Side-chain preferences of a nanobody at an acidic, partly aromatic protein surface

A helical glutamate, set beside a tryptophan and one turn from a phenylalanine, typified the mix of acidic and aromatic side chains at this site. It belonged to an IrrE N-terminal-like domain-containing protein from Lachnospiraceae, the target of a 124-residue nanobody. All structures and binding outcomes described here were computational predictions, not experimental measurements.

Target sequence, possibly one domain of the protein: MAIINNPFDMVEEAFKNLYPNKSYRAYIDTDVKDDKGEPVFGATLFPEDGSEPTVFISADLILLDSVEILAHELAHVAVGVDVGHGKIWEYEFEKIFKEYNRIGIERFGEPQRE

Starting nanobody: QVQLVESGGGLVQPGGSLRLSCAASGFTGSFDVMGWFRQDPGKEREFVAALNNYRRKTAYADSVKGRFTISRDNAKNTLYLQMNNPKPEDTAVYYCARTYYPDAEYDPEDFSYWGQGTQVTVSS

Modelled complex:
Amino acid sequence: MAIINNPFDMVEEAFKNLYPNKSYRAYIDTDVKDDKGEPVFGATLFPEDGSEPTVFISADLILLDSVEILAHELAHVAVGVDVGHGKIWEYEFEKIFKEYNRIGIERFGEPQRE
Amino acid sequence: QVQLVESGGGLVQPGGSLRLSCAASGFTGSFDVMGWFRQDPGKEREFVAALNNYRRKTAYADSVKGRFTISRDNAKNTLYLQMNNPKPEDTAVYYCARTYYPDAEYDPEDFSYWGQGTQVTVSS
């Protein structure tokens, strides 16, 4: 029996630490498409009534890629519907991914990288 | 530290070919957009080509379509621009650029990371 660390939980924890007042629902789906019907790795749906957004992650991804894609979609939740500039989105994405790595280091020690 | 380093620039004759390289290091995410831009002195940077690894798409400026090809070697973490049949108007400093922003394409303001540039001169 393997002990499996749930990296989705760590990305979601990172998001909650950074944006405690923002909520979402997240699902893994076999058929994730953009608003034009083209297949994508992830999508974020903002309901017209302003209720909490829904995030979809493609089931076709390996686990590590799924974590990165979830962080991408949560960056959309962080910036909201009116993103303004791509650098604003990228700033929030890098914050989320940095916090995810910090939690990972805290729990499992520093990963082998450079 | 994140770094983009271009190489392969130089003098080329019209109708010849040249391949530019951009070695990327220090980046932690792999779903990105990388691109090539070029700049004449006193002008704004001009879009040349982009490879969007998030959406699995490539894009080219109309002026280079059919002559230039963008590609990437993930094992070497290196972006390439193959320049076939270059023309004198292709003379410029060529810059490699990178961003995690999945909707980036031709606007240099959407790219956060830039190389130092490499000069390409097409003789007339």

Residues were numbered sequentially along each chain, not by an antibody scheme. Substitutions always refer to the nanobody, and each was made in the working design, the best found up to that point.

At the outset, CDR1 residue Ser30 hydrogen-bonded to target Glu68, while Phe31 lay against target Phe41, Asp65, Glu68, Ile69 and His72. In CDR2, Tyr54 touched target Ile69 and His72. In CDR3, Tyr100 rested on target Glu90, the glutamate described above, and on Phe93 and Glu94. Binder Ser112 and Tyr113 hydrogen-bonded to Glu90 and Glu94, respectively.

The first design, p.Ser30Arg/p.Tyr113Arg, ranked better and became the working design. Arg30 traded the serine's side-chain hydrogen bond for a salt bridge with target Asp65, keeping the backbone bond to Glu68. Arg113 formed salt bridges with target Glu90 and Glu94. Positive charge plausibly suited these acidic helices, although neither arginine was tested alone. The pose also shifted, bringing binder Phe27 onto target Phe93, Glu94 and Phe97 and drawing Phe31 and Tyr54 away from His72.

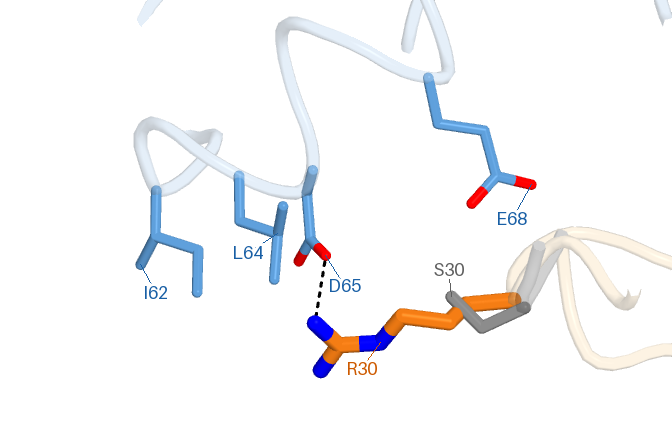
p.Ser30Arg near target Asp65 and Glu68, with the old side chain gray, the new one orange and target residues blue. Each close-up shows one of several predicted models, with close polar atoms joined by dashes; the text follows the consensus of the predictions, so the two can differ.

The pair p.Arg30Tyr/p.Tyr101Phe was expected to reduce affinity. The nanobody adopted a different pose, in which Tyr30 met target Asn101 and Pro111 instead of Asp65 and Glu68, and binder residue 101 moved from target His85 to Leu64. Losing the salt bridge may have loosened the original placement of CDR1.

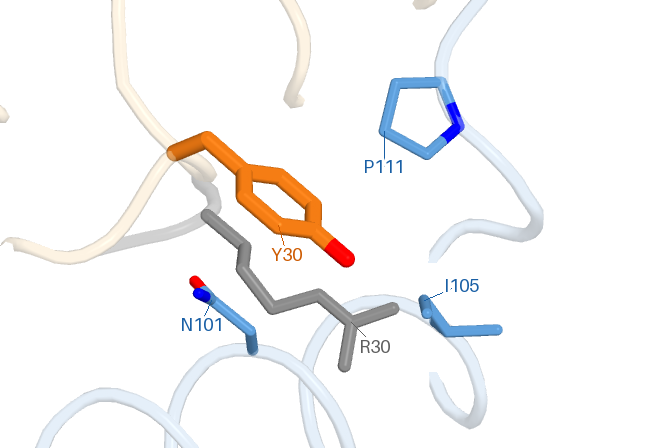
p.Arg30Tyr near target Asn101 and Pro111, with the old binder superposed on the new pose.

With p.Tyr101Trp/p.Arg113Leu, the ranking was essentially unchanged, and the working design was kept. Trp101 lay against target His85 as the tyrosine had. Leu113 gave up the arginine's salt bridges and found no lasting contact, while binder Arg30 gained a salt bridge with target Glu68. That gain may have compensated, but Arg113 was evidently dispensable in this combination.

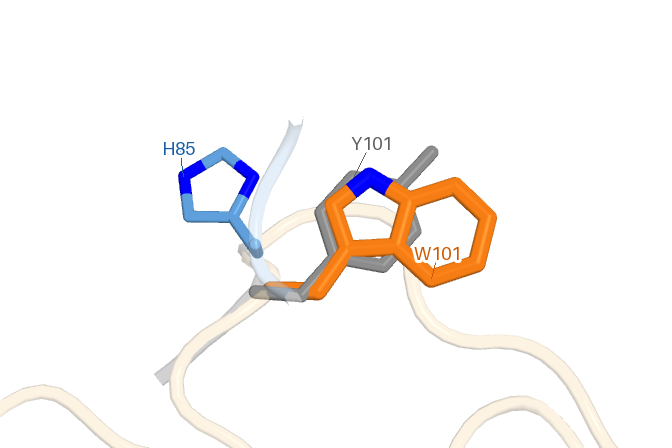
p.Tyr101Trp beside target His85.

A much weaker binder was expected from p.Phe31His/p.Tyr54Leu/p.Tyr100Met/p.Ser112Lys. No reliable pose emerged, so only the former contacts could be examined. Phe31 had covered target Phe41 and Ile69, Tyr54 had touched Val40 and Phe41 and hydrogen-bonded to that loop's backbone, and Tyr100 had lain on Trp89, Glu90 and Phe93. Ser112's bond to Glu90 was also at stake, leaving no single culprit.

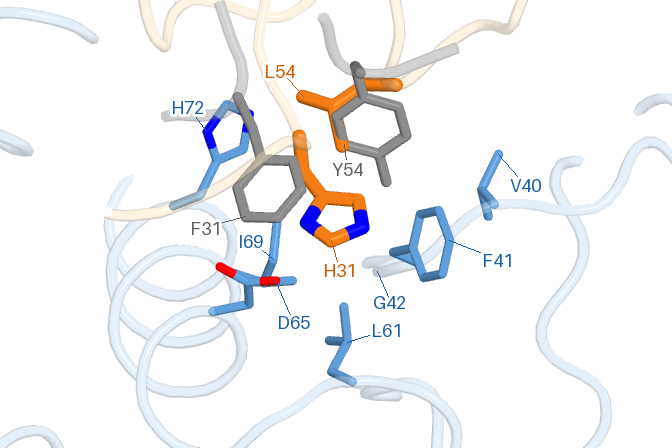
p.Phe31His and p.Tyr54Leu near target Val40, Phe41, Asp65 and Ile69.

The combination p.Arg30Leu/p.Asp103Glu/p.Ser112Ala/p.Arg113Tyr ranked far worse, and its placement was uncertain. It removed the charges that had paired with target Asp65, Glu90 and Glu94, together with the serine hydroxyl bonded to Glu90. Residue 103, previously near target Asp34, remained acidic. The combined loss of polar partners was a plausible cause.

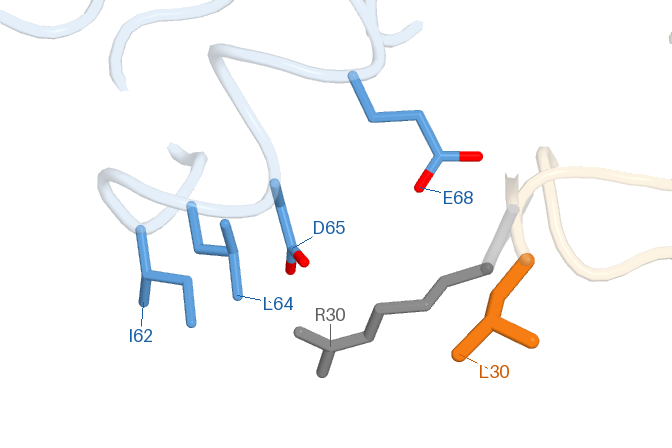
p.Arg30Leu near target Leu64, Asp65 and Glu68.

For p.Ser112Arg/p.Arg113His, affinity was expected to fall sharply. Arg112 lay against target Glu90 and Tyr91 and formed a salt bridge with Glu94, to which His113 hydrogen-bonded. Binder Thr99 and Tyr100 gained hydrogen bonds to Glu90, but CDR2 lost contacts with target Asp34, Val40 and the Phe41 backbone. Accommodating the long arginine may have cost grip elsewhere; keeping a positive charge nearby was not enough.

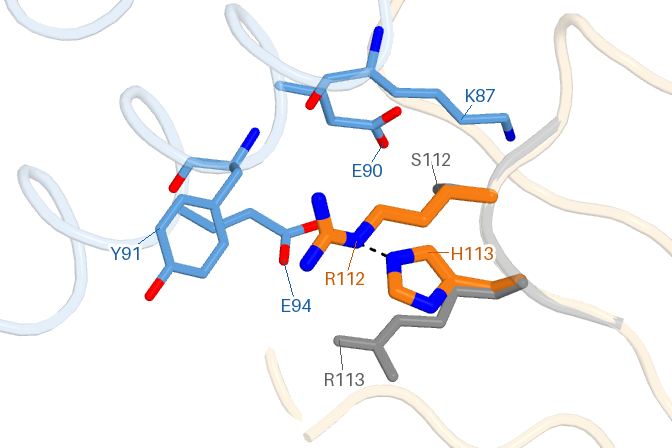
p.Ser112Arg/p.Arg113His near target Glu90, Tyr91 and Glu94, with the old binder superposed on the new pose.

The design p.Phe31Val/p.Tyr54His/p.Pro102Lys/p.Ser112Asn ranked far below the working design and could not be placed with confidence. It shrank both side chains that had rested on target Phe41 and altered the partner of Glu90. It also replaced the rigid proline lying against target His72 and His85 with a flexible, charged residue. Any of these changes could have contributed.

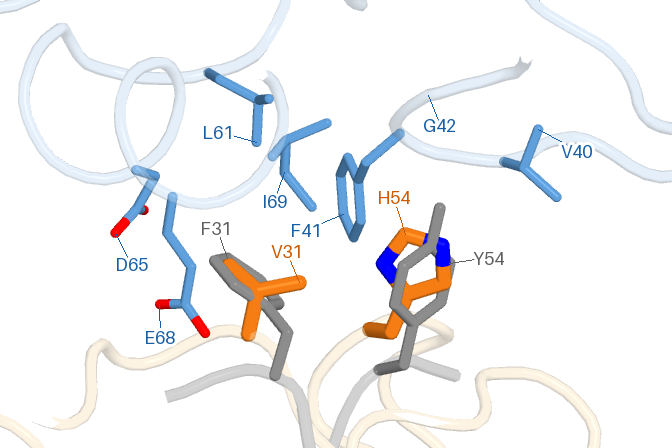
p.Phe31Val and p.Tyr54His near target Val40, Phe41 and Ile69.

A large loss of affinity was expected for p.Arg55Ala/p.Ser112Asn, which yielded no dependable pose. In CDR2, Arg55 had formed a salt bridge with target Asp34 and a hydrogen bond to the Pro39 backbone, neither of which an alanine side chain can make. Asparagine could in principle still bond to target Glu90, but its greater bulk might have fitted poorly.

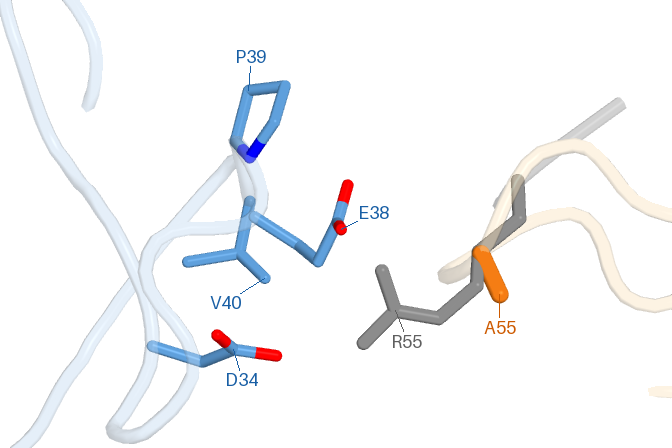
p.Arg55Ala near target Asp34, Glu38 and Pro39.

The pair p.Tyr54Asn/p.Asp103Arg ranked much worse, with no trustworthy model of the complex. Binder Asp103 had sat close to the like charge of target Asp34, so reversing it looked chemically reasonable. However, Asn54 lacked the ring and reach with which tyrosine had engaged target Val40, Phe41 and Gly42. That loss may have masked any benefit, or Arg103 may itself have been unsuitable.

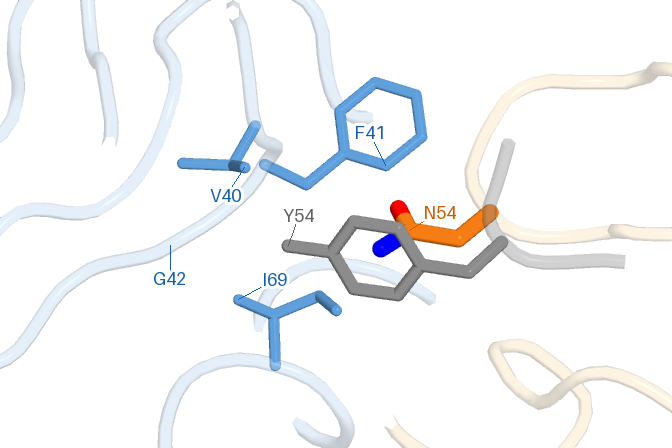
p.Tyr54Asn near target Val40, Phe41 and Gly42.

Next, p.Arg30Tyr/p.Ser112Asn was expected to be a far weaker binder. Tyr30 again settled on target Asn101 and Pro111 in a different pose, and Asn112 bonded to Asp65 where the serine had bonded to Glu90. Since both designs containing Tyr30 moved to the same neighbors, that substitution probably drove the rearrangement.

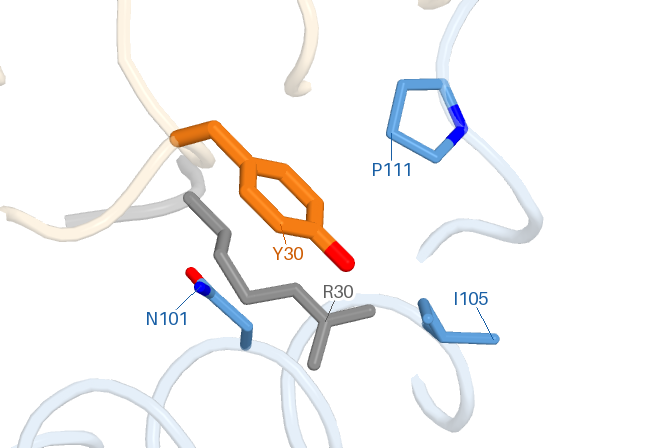
p.Arg30Tyr near target Asn101, Ile105 and Pro111, with the old binder superposed on the new pose.

The substitutions p.Arg30Lys/p.Tyr100Arg ranked far worse and left the pose unresolved. Lys30 preserved the charge that had paired with target Asp65, though not arginine's broad hydrogen-bonding group. Arg100 put a charge where a ring had lain against target Trp89 and Phe93. Despite the nearby glutamates, this position seemed to favor aromatic packing, although the lysine could have shared the blame.

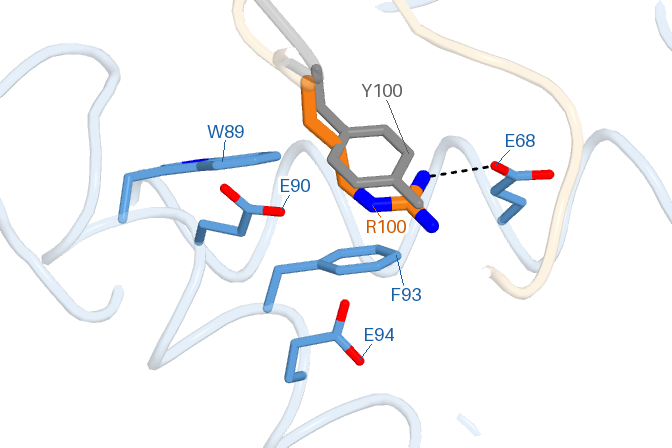
p.Tyr100Arg near target Trp89, Glu90 and Phe93.

Affinity was expected to drop steeply with p.Arg30Asn/p.Tyr100Lys/p.Tyr101Asp/p.Arg113Gln. Lys100 retained the tyrosine's neighbors and added a salt bridge with target Glu68, while Asp101 stayed against His85. However, Asn30 kept only the backbone bond to Glu68, Gln113 scarcely reached Glu90, and binder Phe27 left target Phe93, Glu94 and Phe97. The new salt bridge and some added CDR2 packing apparently could not offset these losses.

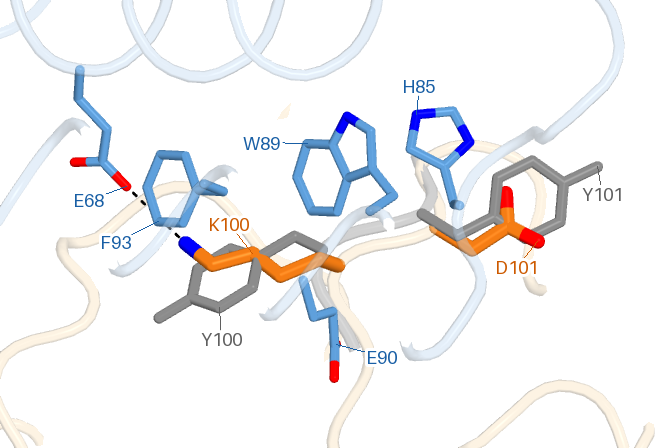
p.Tyr100Lys and p.Tyr101Asp near target Glu68, His85, Trp89 and Phe93.

The design p.Arg30Ser/p.Ala104Phe/p.Ser112Asp/p.Arg113Tyr also ranked much worse. Returning to serine and tyrosine exchanged the salt bridges for hydrogen bonds, with target Glu68 and with Lys87 and Glu90, respectively. Asp112 brought a negative charge close to Glu90, which was probably repulsive, and Phe104, like the alanine, made no persistent contact. The pose shifted, with binder Thr28 replacing Phe27 on target Phe93 and Phe97.

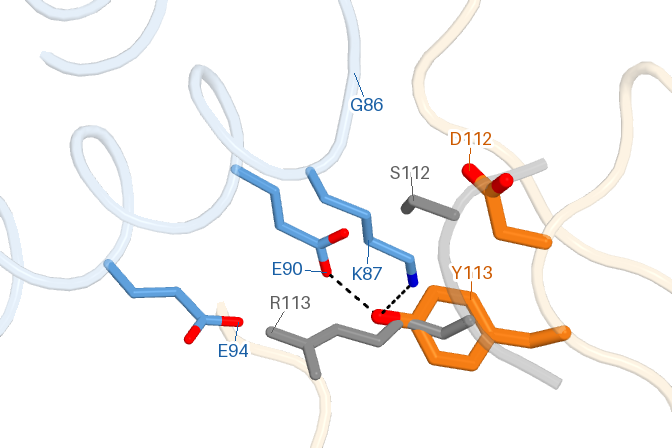
p.Ser112Asp and p.Arg113Tyr near target Lys87, Glu90 and Glu94.

The pair p.Gly29Tyr/p.Tyr100Phe was expected to enhance affinity and was carried forward into the working design. Gly29 had only grazed target Glu68, whereas Tyr29 lay against Glu68, Phe93 and Phe97, taking over Phe93 from binder Phe27. Phe100 kept the packing on target Trp89, Glu90 and Phe93, suggesting that the hydroxyl was unnecessary. Binder Arg98 gained a salt bridge with target Glu94, while Tyr54 lost its bond to Gly42. Fuller coverage of the aromatic patch was a likely explanation, though the substitutions were not separated.

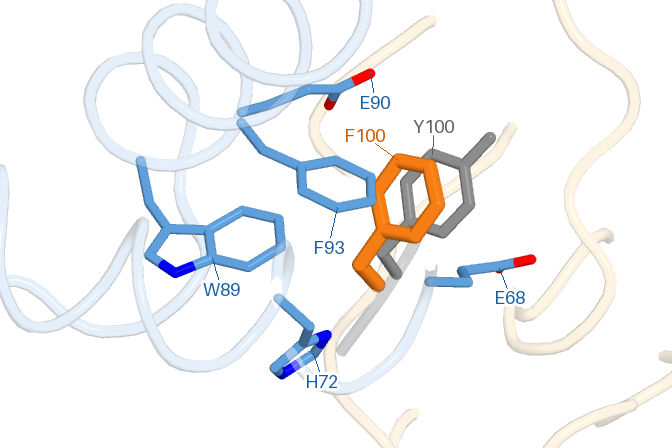
p.Tyr100Phe near target Trp89, Glu90 and Phe93.

No appreciable change in affinity was expected from p.Phe31Leu/p.Tyr101Ala, which was not retained. Leu31 still packed against target Phe41, Asp65 and Ile69 and kept its backbone bond to Glu68, and Ala101 still touched His85. The CDR2 hydrogen bonds to the backbone of target Pro39 and Phe41 disappeared, as did the contact of binder Pro102 with His85. Neither ring appeared essential.

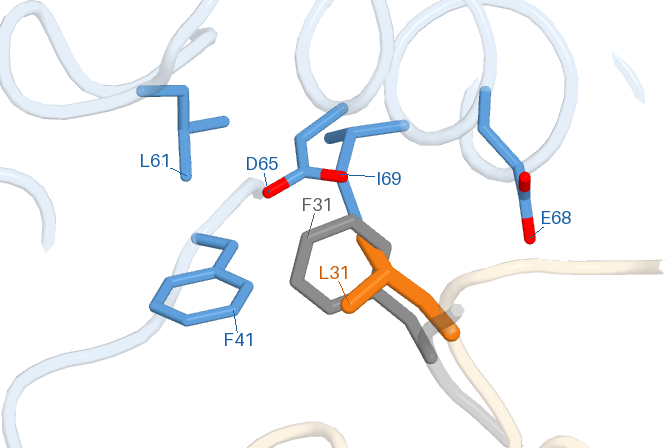
p.Phe31Leu near target Phe41, Asp65 and Ile69.

The combination p.Phe27Leu/p.Phe31Leu/p.Asp32Glu/p.Asp107Glu ranked better and replaced the working design. Phe27 had touched only target Phe97, whereas Leu27 also reached Lys98 and Asn101. Leu31 behaved as before, and the same CDR2 hydrogen bonds were lost. Residues 32 and 107 had no stable target contact before or after. Leu27's wider packing offered the most visible explanation, but indirect effects of the other substitutions could not be excluded.

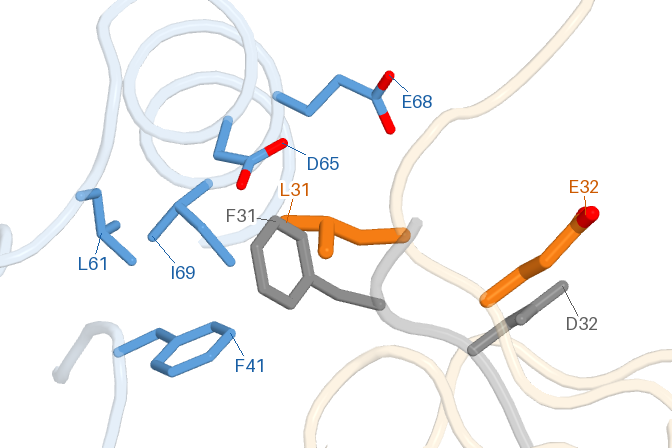
p.Phe31Leu and p.Asp32Glu, shown with target Phe41, Asp65, Glu68 and Ile69.

This design was the best overall, had a confidently predicted interface, and was expected to be a far stronger binder than the starting nanobody. It carried p.Phe27Leu/p.Gly29Tyr/p.Ser30Arg/p.Phe31Leu/p.Asp32Glu/p.Tyr100Phe/p.Asp107Glu/p.Tyr113Arg.

Final nanobody: QVQLVESGGGLVQPGGSLRLSCAASGLTYRLEVMGWFRQDPGKEREFVAALNNYRRKTAYADSVKGRFTISRDNAKNTLYLQMNNPKPEDTAVYYCARTFYPDAEYEPEDFSRWGQGTQVTVSS

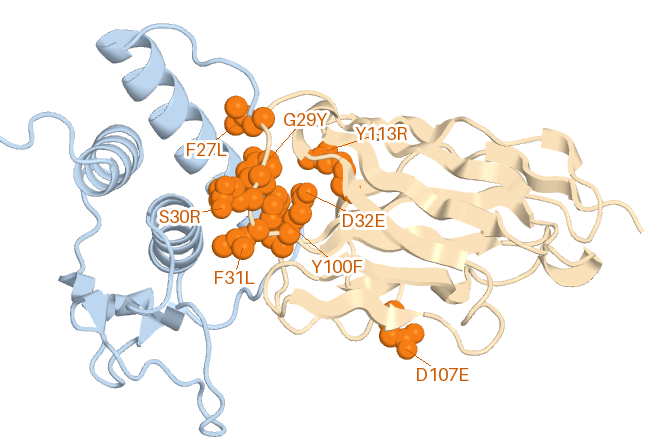
The final complex, with the target pale blue, the nanobody pale orange and side chains differing from the start as orange spheres.

Overall, the predictions favored nonpolar packing bordered by partners for the target's acids. Target Trp89, Phe93 and Phe97 were best covered by rings at binder positions 29 and 100, with leucine alongside at 27. Target Phe41 and Ile69 suited phenylalanine or leucine at 31 and tyrosine at 54. Among the polar contacts, the predictions favored Arg30 against target Asp65, a CDR1 backbone bonded to Glu68, and the small hydroxyl of Ser112 against Glu90. Arg98 and Arg113 paired with target Glu90 and Glu94, although Arg113 could be lost in one combination. Binder position 101 accepted both large and small side chains.

The predictions argued against replacing binder Arg30, Tyr54 or Ser112, against a nonaromatic residue at 100, and against an acid facing target Glu90. Every design with such a change ranked worse, though each carried other substitutions too. Added positive charge was not sufficient in itself, and appeared to help only where the surrounding packing was preserved.